An antibody Fv against a Bacteroidota arsenate reductase

A glutamate on one of the target's helices stands out in this site, with the antibody's heavy CDR2 loop gathered around it. The target is a glutaredoxin-type arsenate reductase from Bacteroidota, possibly a single domain of it, and the binder is an Fv. Every structure and outcome here comes from computation, and none has been measured.

Target: MVKIYHNNKCGKSRTALKELTAAGLEVEVIEYLKTPLDSTQLEILVTELGITPYDLIRRGEKIFKELYKSSDPDKVDWLQAMVNHPILIERPIIQKKGLAVIGRSLESLQKIIAY

Starting Fv: VH: QVQLQESGPGLVAPSQSLSITCTVSGFSLTNYIVNWVRQPPGKGLEWLGMIALTGRTAYNSALKSRLSISKDNSKSQVFLKMNSLHTDDTARYYCARDRIRSFHYWGQGTTVTVSS VL: DIVLTQSPASLSASVGETVTITCRASGNIFFFLAWYQQKQGKSPQLLVYYASKLADGVPSRFSGSGSGTQYSLKINSLQPDDFGSYYCQHNDGGYTFGGGTKLEIK

The two are predicted to dock like this:
Amino acid sequence: MVKIYHNNKCGKSRTALKELTAAGLEVEVIEYLKTPLDSTQLEILVTELGITPYDLIRRGEKIFKELYKSSDPDKVDWLQAMVNHPILIERPIIQKKGLAVIGRSLESLQKIIAY
Amino acid sequence: QVQLQESGPGLVAPSQSLSITCTVSGFSLTNYIVNWVRQPPGKGLEWLGMIALTGRTAYNSALKSRLSISKDNSKSQVFLKMNSLHTDDTARYYCARDRIRSFHYWGQGTTVTVSS
Amino acid sequence: DIVLTQSPASLSASVGETVTITCRASGNIFFFLAWYQQKQGKSPQLLVYYASKLADGVPSRFSGSGSGTQYSLKINSLQPDDFGSYYCQHNDGGYTFGGGTKLEIK
């Protein structure tokens, strides 16, 4: 059983879902833009990804530039920023047995499939 | 500029409680996990527990009944409390910042001796 | 719970030699292994994370490798500063350290 935090409008998210299914994995699809994540769920994800919350932020988003571009990254609660603005969350996130990856490369997909 | 520094009591009597403070600088506790590790004299490293970004904790299962970890994000402090001390709890106690499932920054540690 | 067994427990070697320290896990740990160096009286310092990635500032004569249940730290061309204790560490919901390897000058 793997979970994919999915955005169907994202080509890499669709590719990742296809590859997981083709590998014979049982996949649960979580559309995080429609069913928002709370701060505990996001904390677990960044922990399993092995990154900081800031590393998960899509900094090219309009909302990031409007609210945070002049902010000191060390003073912002980035988990809460992603709770408030789910479009900021990098995708797809693939979660399996306490490990997570950002499924945007062949290497990351192969890693999580083999795990 | 990332620093962690432990401050503790030095000497504590058996059956009493231990309290150690880890003061951090150069990063926010809302963005990093902090771990506690101890090392008895002449022995290896033993993980005690951690406190995560939201305040969620996890503990070494062998010690869980005696441990409590908390933090104050605004003061940049993490607190370790251990109850019901024995002489076997004599050790150097460290706090360490977690990233990429490994501890990149450690404090210098503080020695706690449990003795009558 | 995963148990890490380091070998050897102690090792004597001369400056310029190459040594290998091993860490065996009781189950597959999927590259979630770190290596630390600890010099006498000092805090541990990270050498390797994710089994094979060098931490910043670590000389390239250190290397980590392995997969599954078997992992190794290799130190090429030992320098005087390399003598001390080495620990492997695994994380999978919690942290476990190996028992340590003491590297001494021959």

Numbering is sequential along each chain. Antibody residues are marked heavy or light, and unmarked ones belong to the target. That glutamate is Glu43. Heavy CDR1 and CDR3 meet the stretch from Glu48 to Asp55, while the light chain faces Leu99, Lys111 and Tyr115. Each mutant is compared with the template, the best design up to that point.

The first mutant combines heavy Thr54Leu in CDR2 with light Asn91Tyr in CDR3. The threonine packs against Ser39 and Glu43 and hydrogen-bonds to the latter; the asparagine has no stable contact. This mutant is expected to be a much stronger binder and becomes the template. The leucine gives up the hydrogen bonding but extends to Leu79, the tyrosine grazes Thr47, and heavy Arg56 gains a hydrogen bond to Thr47. Better hydrophobic packing is a plausible reason, though the two mutations cannot be credited separately.

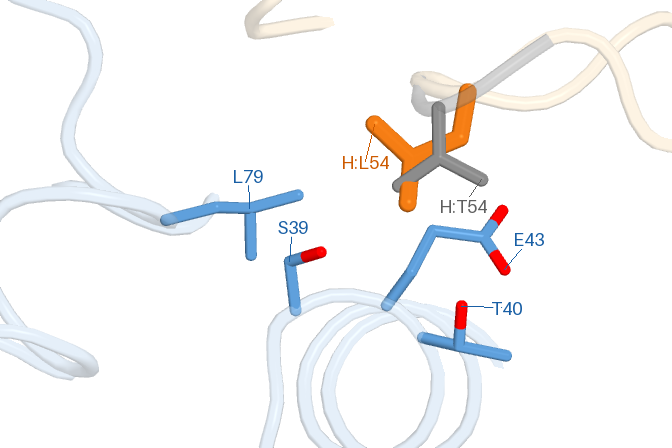
Heavy Thr54Leu beside Ser39, Thr40, Glu43 and Leu79, with the old side chain gray, the new one orange and target residues blue. Throughout, dashed lines are the polar contacts of just the one model drawn; the description keeps to bonds found in a majority of the models.

Heavy Tyr32Ile replaces a CDR1 ring that rests on Thr52. It is predicted to destabilize the complex severely. The isoleucine finds no lasting contact, and heavy Arg99 also loses its packing on Thr52, despite new contacts from heavy Phe27 and Asn31 to Asp74. A short, branched side chain probably cannot span the gap that the ring fills.

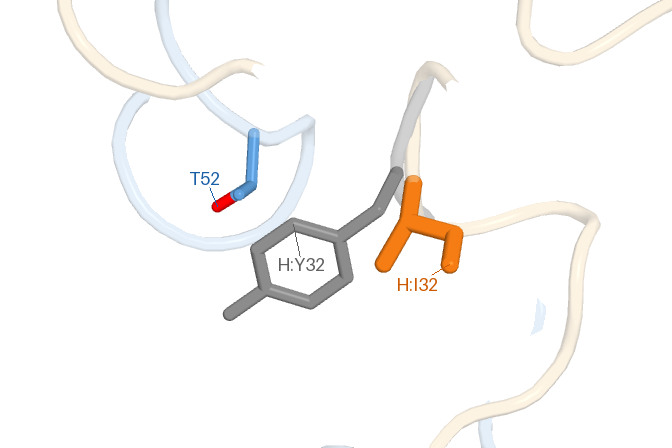
Heavy Tyr32Ile near Thr52.

Heavy Leu54Ile changes the shape of the residue lying against Ser39, Glu43 and Leu79. A weaker binder is expected, so leucine stays. Isoleucine packs on Thr40 and Glu43 and makes a backbone hydrogen bond to Glu43, but loses Ser39 and Leu79. Like the original threonine, it branches close to the backbone and misses Leu79, which suggests that reach matters as well as hydrophobicity.

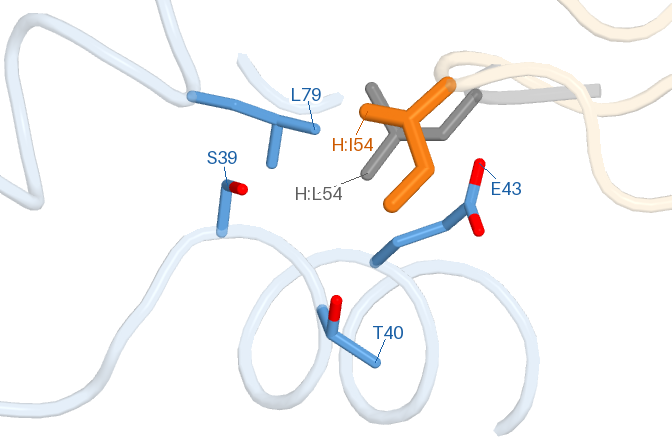
Heavy Leu54Ile with Ser39, Thr40, Glu43 and Leu79.

Heavy Thr30Ile alters a CDR1 residue that only brushes Pro53. The mutation is predicted to stabilize the complex and is carried forward. Isoleucine settles against Asp77, and its larger nonpolar surface may make a marginal position useful.

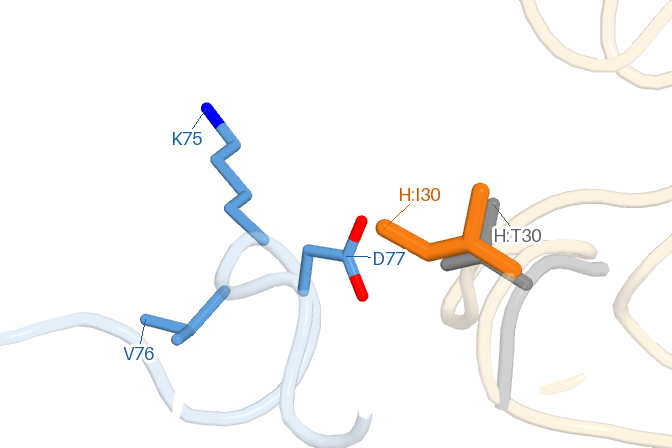
Heavy Thr30Ile beside Lys75, Val76 and Asp77.

In the same loop, heavy Phe27His changes a ring that makes glancing contact with Asp74. This mutant is expected to be a weaker binder and is set aside. Histidine actually packs on Asp74, so the contacts do not explain the loss.

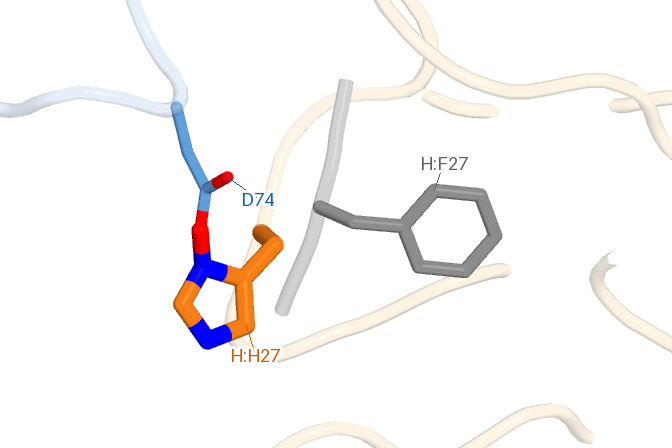
Heavy Phe27His near Asp74.

Heavy Arg99Gly and light Asp92Tyr come together, one in each CDR3. The arginine packs on Thr52 and forms a salt bridge with Asp55, whereas the aspartate has no regular partner. The pair is predicted to destabilize the complex greatly. The tyrosine packs against Tyr115 and hydrogen-bonds to it, but the salt bridge is gone, as are the bonds from heavy Ile100 and Arg101 to the backbone of Gly50 and Glu48. Glycine likely both removes an anchor and loosens the loop, although its effect is not isolated.

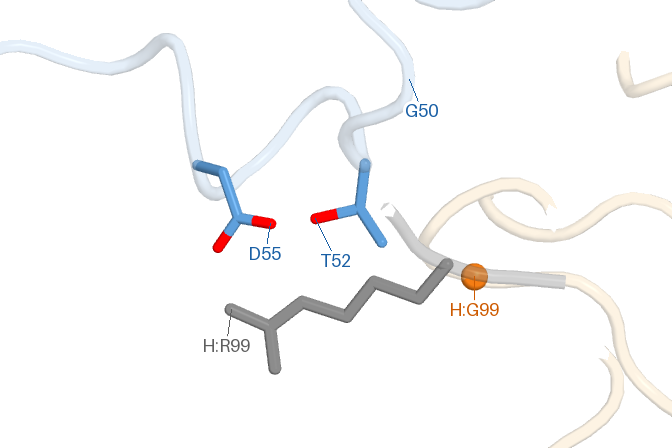
Heavy Arg99Gly with Gly50, Thr52 and Asp55.

Heavy Leu54Ile returns alongside heavy Arg56His. The leucine covers Ser39, Glu43 and Leu79; the arginine pairs with Glu43 and hydrogen-bonds to Thr47. The result is expected to be a weaker binder, and the template stands. Both new residues pack on Thr40 and Glu43, and histidine hydrogen-bonds to Glu43, but the salt bridge and the Leu79 and Thr47 contacts disappear. Since the isoleucine is unfavorable alone, histidine's share is uncertain.

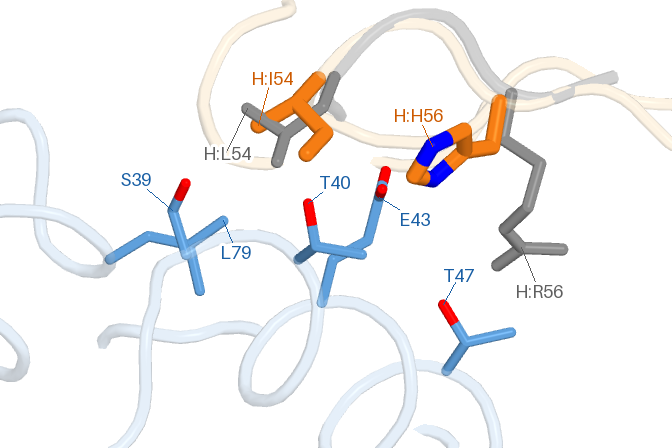
Heavy Leu54Ile and Arg56His with Ser39, Thr40, Glu43, Thr47 and Leu79.

Heavy Ile33Ser and heavy Arg101Asn shorten two side chains, the first packed on Thr47 and the second hydrogen-bonded to the Glu48 backbone. A far weaker binder is expected. Serine holds no contact, and asparagine merely skims Thr47, Leu49 and Gly50. Both seem too small to engage this helix end, and either could dominate the loss.

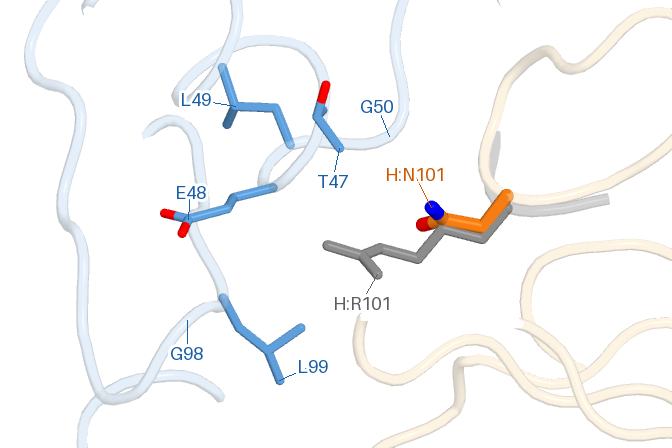
Heavy Arg101Asn near Thr47, Glu48, Leu49, Gly50, Gly98 and Leu99.

Heavy Arg101His changes that same partner of the Glu48 backbone on its own. It is predicted to stabilize the complex and joins the template. Histidine hydrogen-bonds to the backbone of Thr47, Glu48 and Gly50 and packs on Gly50, while light Tyr50 slips off Lys111. Helix ends often expose carbonyl oxygens, and a rigid ring may fit these better than flexible arginine or shorter asparagine.

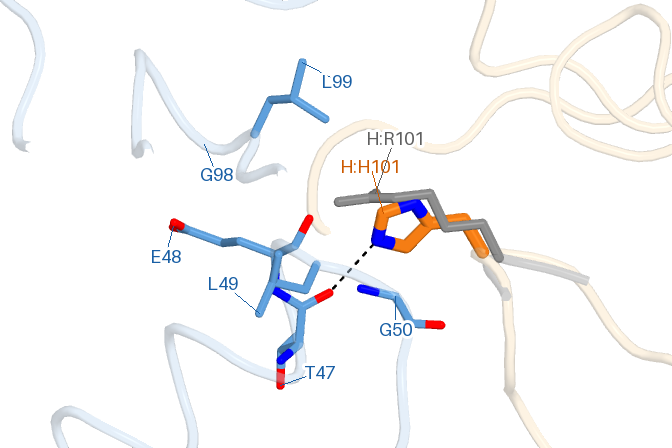
Heavy Arg101His near Thr47, Glu48, Leu49, Gly50, Gly98 and Leu99.

Heavy Asn31Gln is paired with heavy Ile100Arg. The asparagine hydrogen-bonds to the Val76 backbone, and the isoleucine makes a backbone-to-backbone bond with Gly50. This mutant is expected to be a stronger binder, and both mutations are kept. Glutamine bonds to the backbone of Pro73, Asp74 and Val76 and packs on Asp74, while arginine simply preserves the Gly50 bond. Heavy Ser28 picks up Asp74 and light Phe31 picks up Lys111, though heavy Ile30 leaves Asp77. Glutamine's extra length is an appealing explanation, but it is not tested alone.

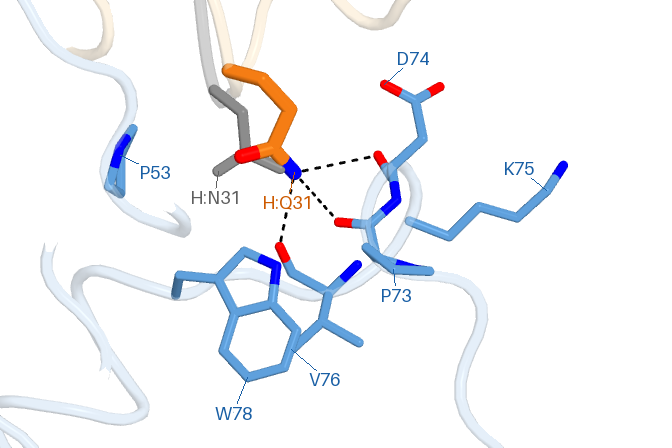
Heavy Asn31Gln with Pro53, Pro73, Asp74, Lys75, Val76 and Trp78.

Heavy Gln31Met and light Phe31Glu change the residues that hold the Pro73 to Val76 loop and pack on Lys111, respectively. Predicted stability is essentially unchanged, so the template is retained. Methionine turns to pack on Thr52, Pro53, Tyr54 and Trp78, and glutamate forms a salt bridge with Lys111. These gains may just offset the lost hydrogen bonds to the loop.

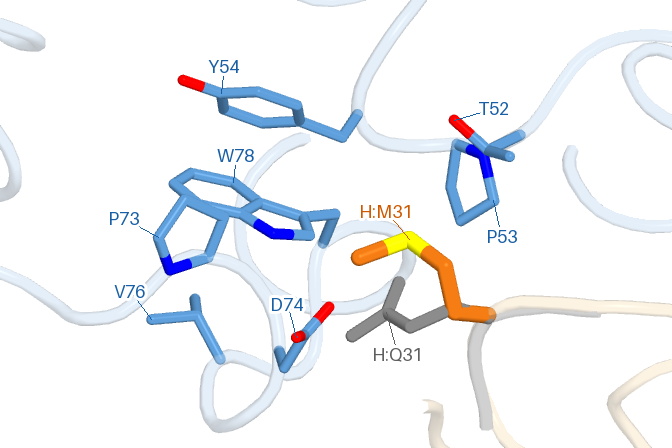
Heavy Gln31Met with Thr52, Pro53, Tyr54, Pro73, Asp74, Val76 and Trp78.

Heavy Ile33Gln and heavy Leu53Tyr replace aliphatic residues, one against Thr47 and the other against Glu43, Pro53 and Leu79. Together they are predicted to destabilize the complex. Glutamine keeps the Thr47 packing and adds a hydrogen bond; tyrosine gains Val46 and a bond to the Ile51 backbone but loses Leu79. Heavy Gln31 also drops its bond to Asp74. The new polar contacts may not repay the cost of burying polar groups.

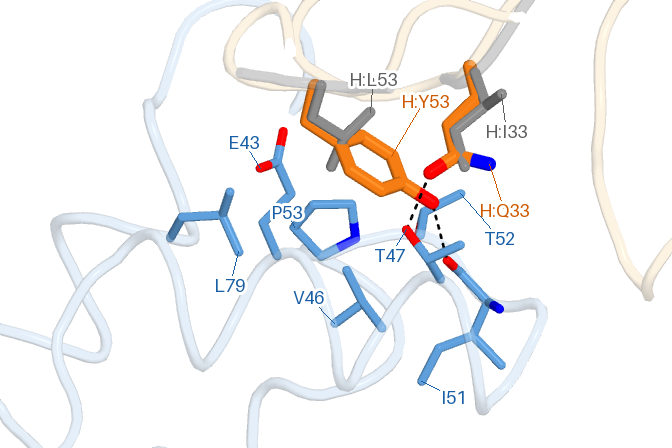
Heavy Leu53Tyr and Ile33Gln with Glu43, Val46, Thr47, Ile51, Thr52, Pro53 and Leu79.

Heavy Arg100Gln comes with light Phe30Glu. The arginine bonds to Gly50 through its backbone, and the CDR1 phenylalanine lies on Lys111, Ile112 and Tyr115. The mutant is expected to bind about as well as the template and is not adopted. The Gly50 bond survives, as it needs no particular side chain. Glutamate moves to Ala114 and Tyr115, and light Asn28 and Phe32 add contacts there, perhaps compensating for the ring.

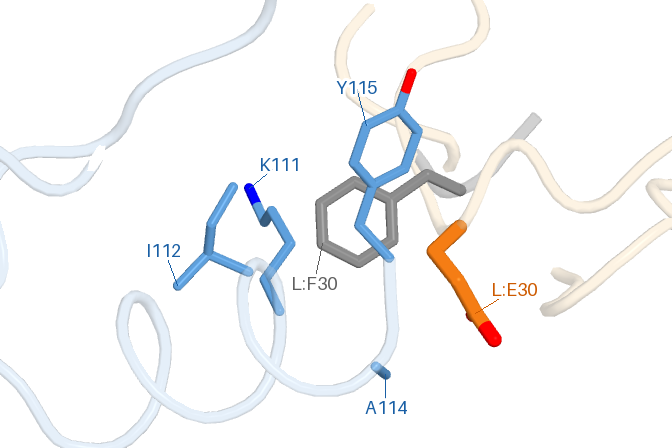
Light Phe30Glu with Lys111, Ile112, Ala114 and Tyr115.

Heavy Tyr32Glu and heavy Arg99Gly alter the partners of Thr52 and Asp55. The prediction is a strongly destabilized complex. Neither new residue maintains a contact, and heavy Ser28 and Gln31 let go of Asp74. The loss of ring and salt bridge probably combines with an unwelcome negative charge near an acidic surface.

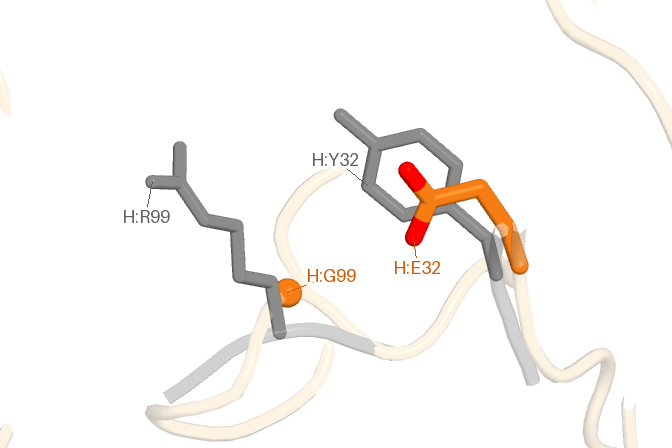
Heavy Arg99Gly and Tyr32Glu, with the old binder overlaid on the new pose and no target residue close enough to draw.

Light Phe30Tyr adds a hydroxyl to the ring touching Lys111, Ile112 and Tyr115. It is predicted to leave stability about the same, and phenylalanine remains. Tyrosine shifts to Ala114 and Tyr115, light Phe32 gains Tyr115, and light Phe31 loses Lys111. This edge appears to accept several arrangements.

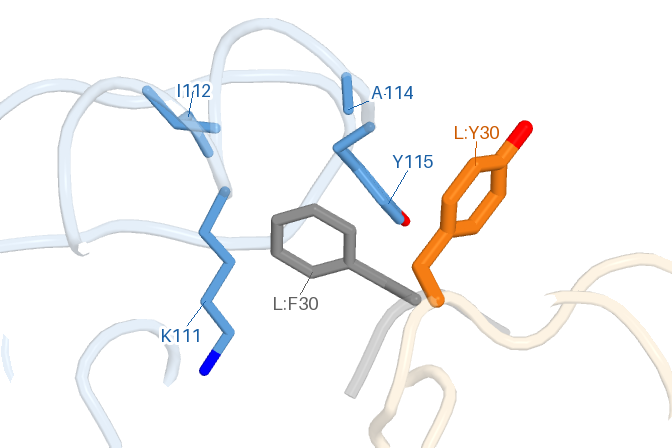
Light Phe30Tyr with Lys111, Ile112, Ala114 and Tyr115.

The best design overall carries heavy Thr30Ile, Asn31Gln, Thr54Leu, Ile100Arg and Arg101His, with light Asn91Tyr, which now packs on Leu99. Its interface is modelled with confidence, and it is expected to be a much stronger binder than the starting Fv.

Final Fv: VH: QVQLQESGPGLVAPSQSLSITCTVSGFSLIQYIVNWVRQPPGKGLEWLGMIALLGRTAYNSALKSRLSISKDNSKSQVFLKMNSLHTDDTARYYCARDRRHSFHYWGQGTTVTVSS VL: DIVLTQSPASLSASVGETVTITCRASGNIFFFLAWYQQKQGKSPQLLVYYASKLADGVPSRFSGSGSGTQYSLKINSLQPDDFGSYYCQHYDGGYTFGGGTKLEIK

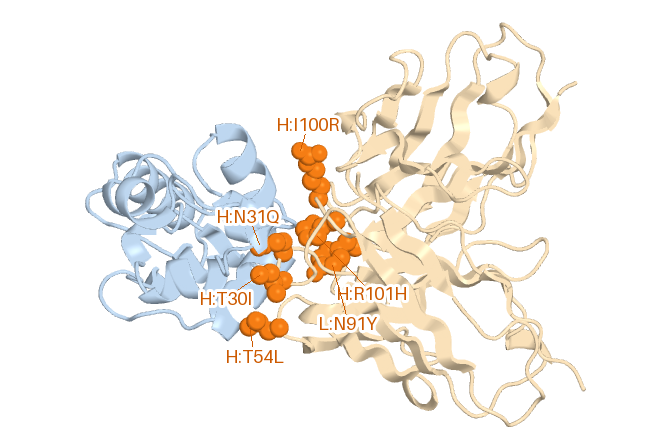
The whole final complex, with the target pale blue, the binder pale orange and side chains that differ from the start as orange spheres.

The predictions favor an interface carried mainly by the heavy chain. They favor leucines at heavy 53 and 54 reaching Leu79, isoleucine at heavy 33 on Thr47, and tyrosine at heavy 32 on Thr52. Arginines at heavy 56 and 99 suit Glu43 and Asp55, while histidine at heavy 101 and glutamine at heavy 31 suit exposed target backbone. Away from the core, they prefer phenylalanine at heavy 27 and isoleucine at heavy 30, and they allow more freedom at heavy 100 and light 30. They argue against isoleucine at heavy 54 and losing the ring at heavy 32 and, from paired mutants only, against glycine at heavy 99 and polar replacements at heavy 33 and 53.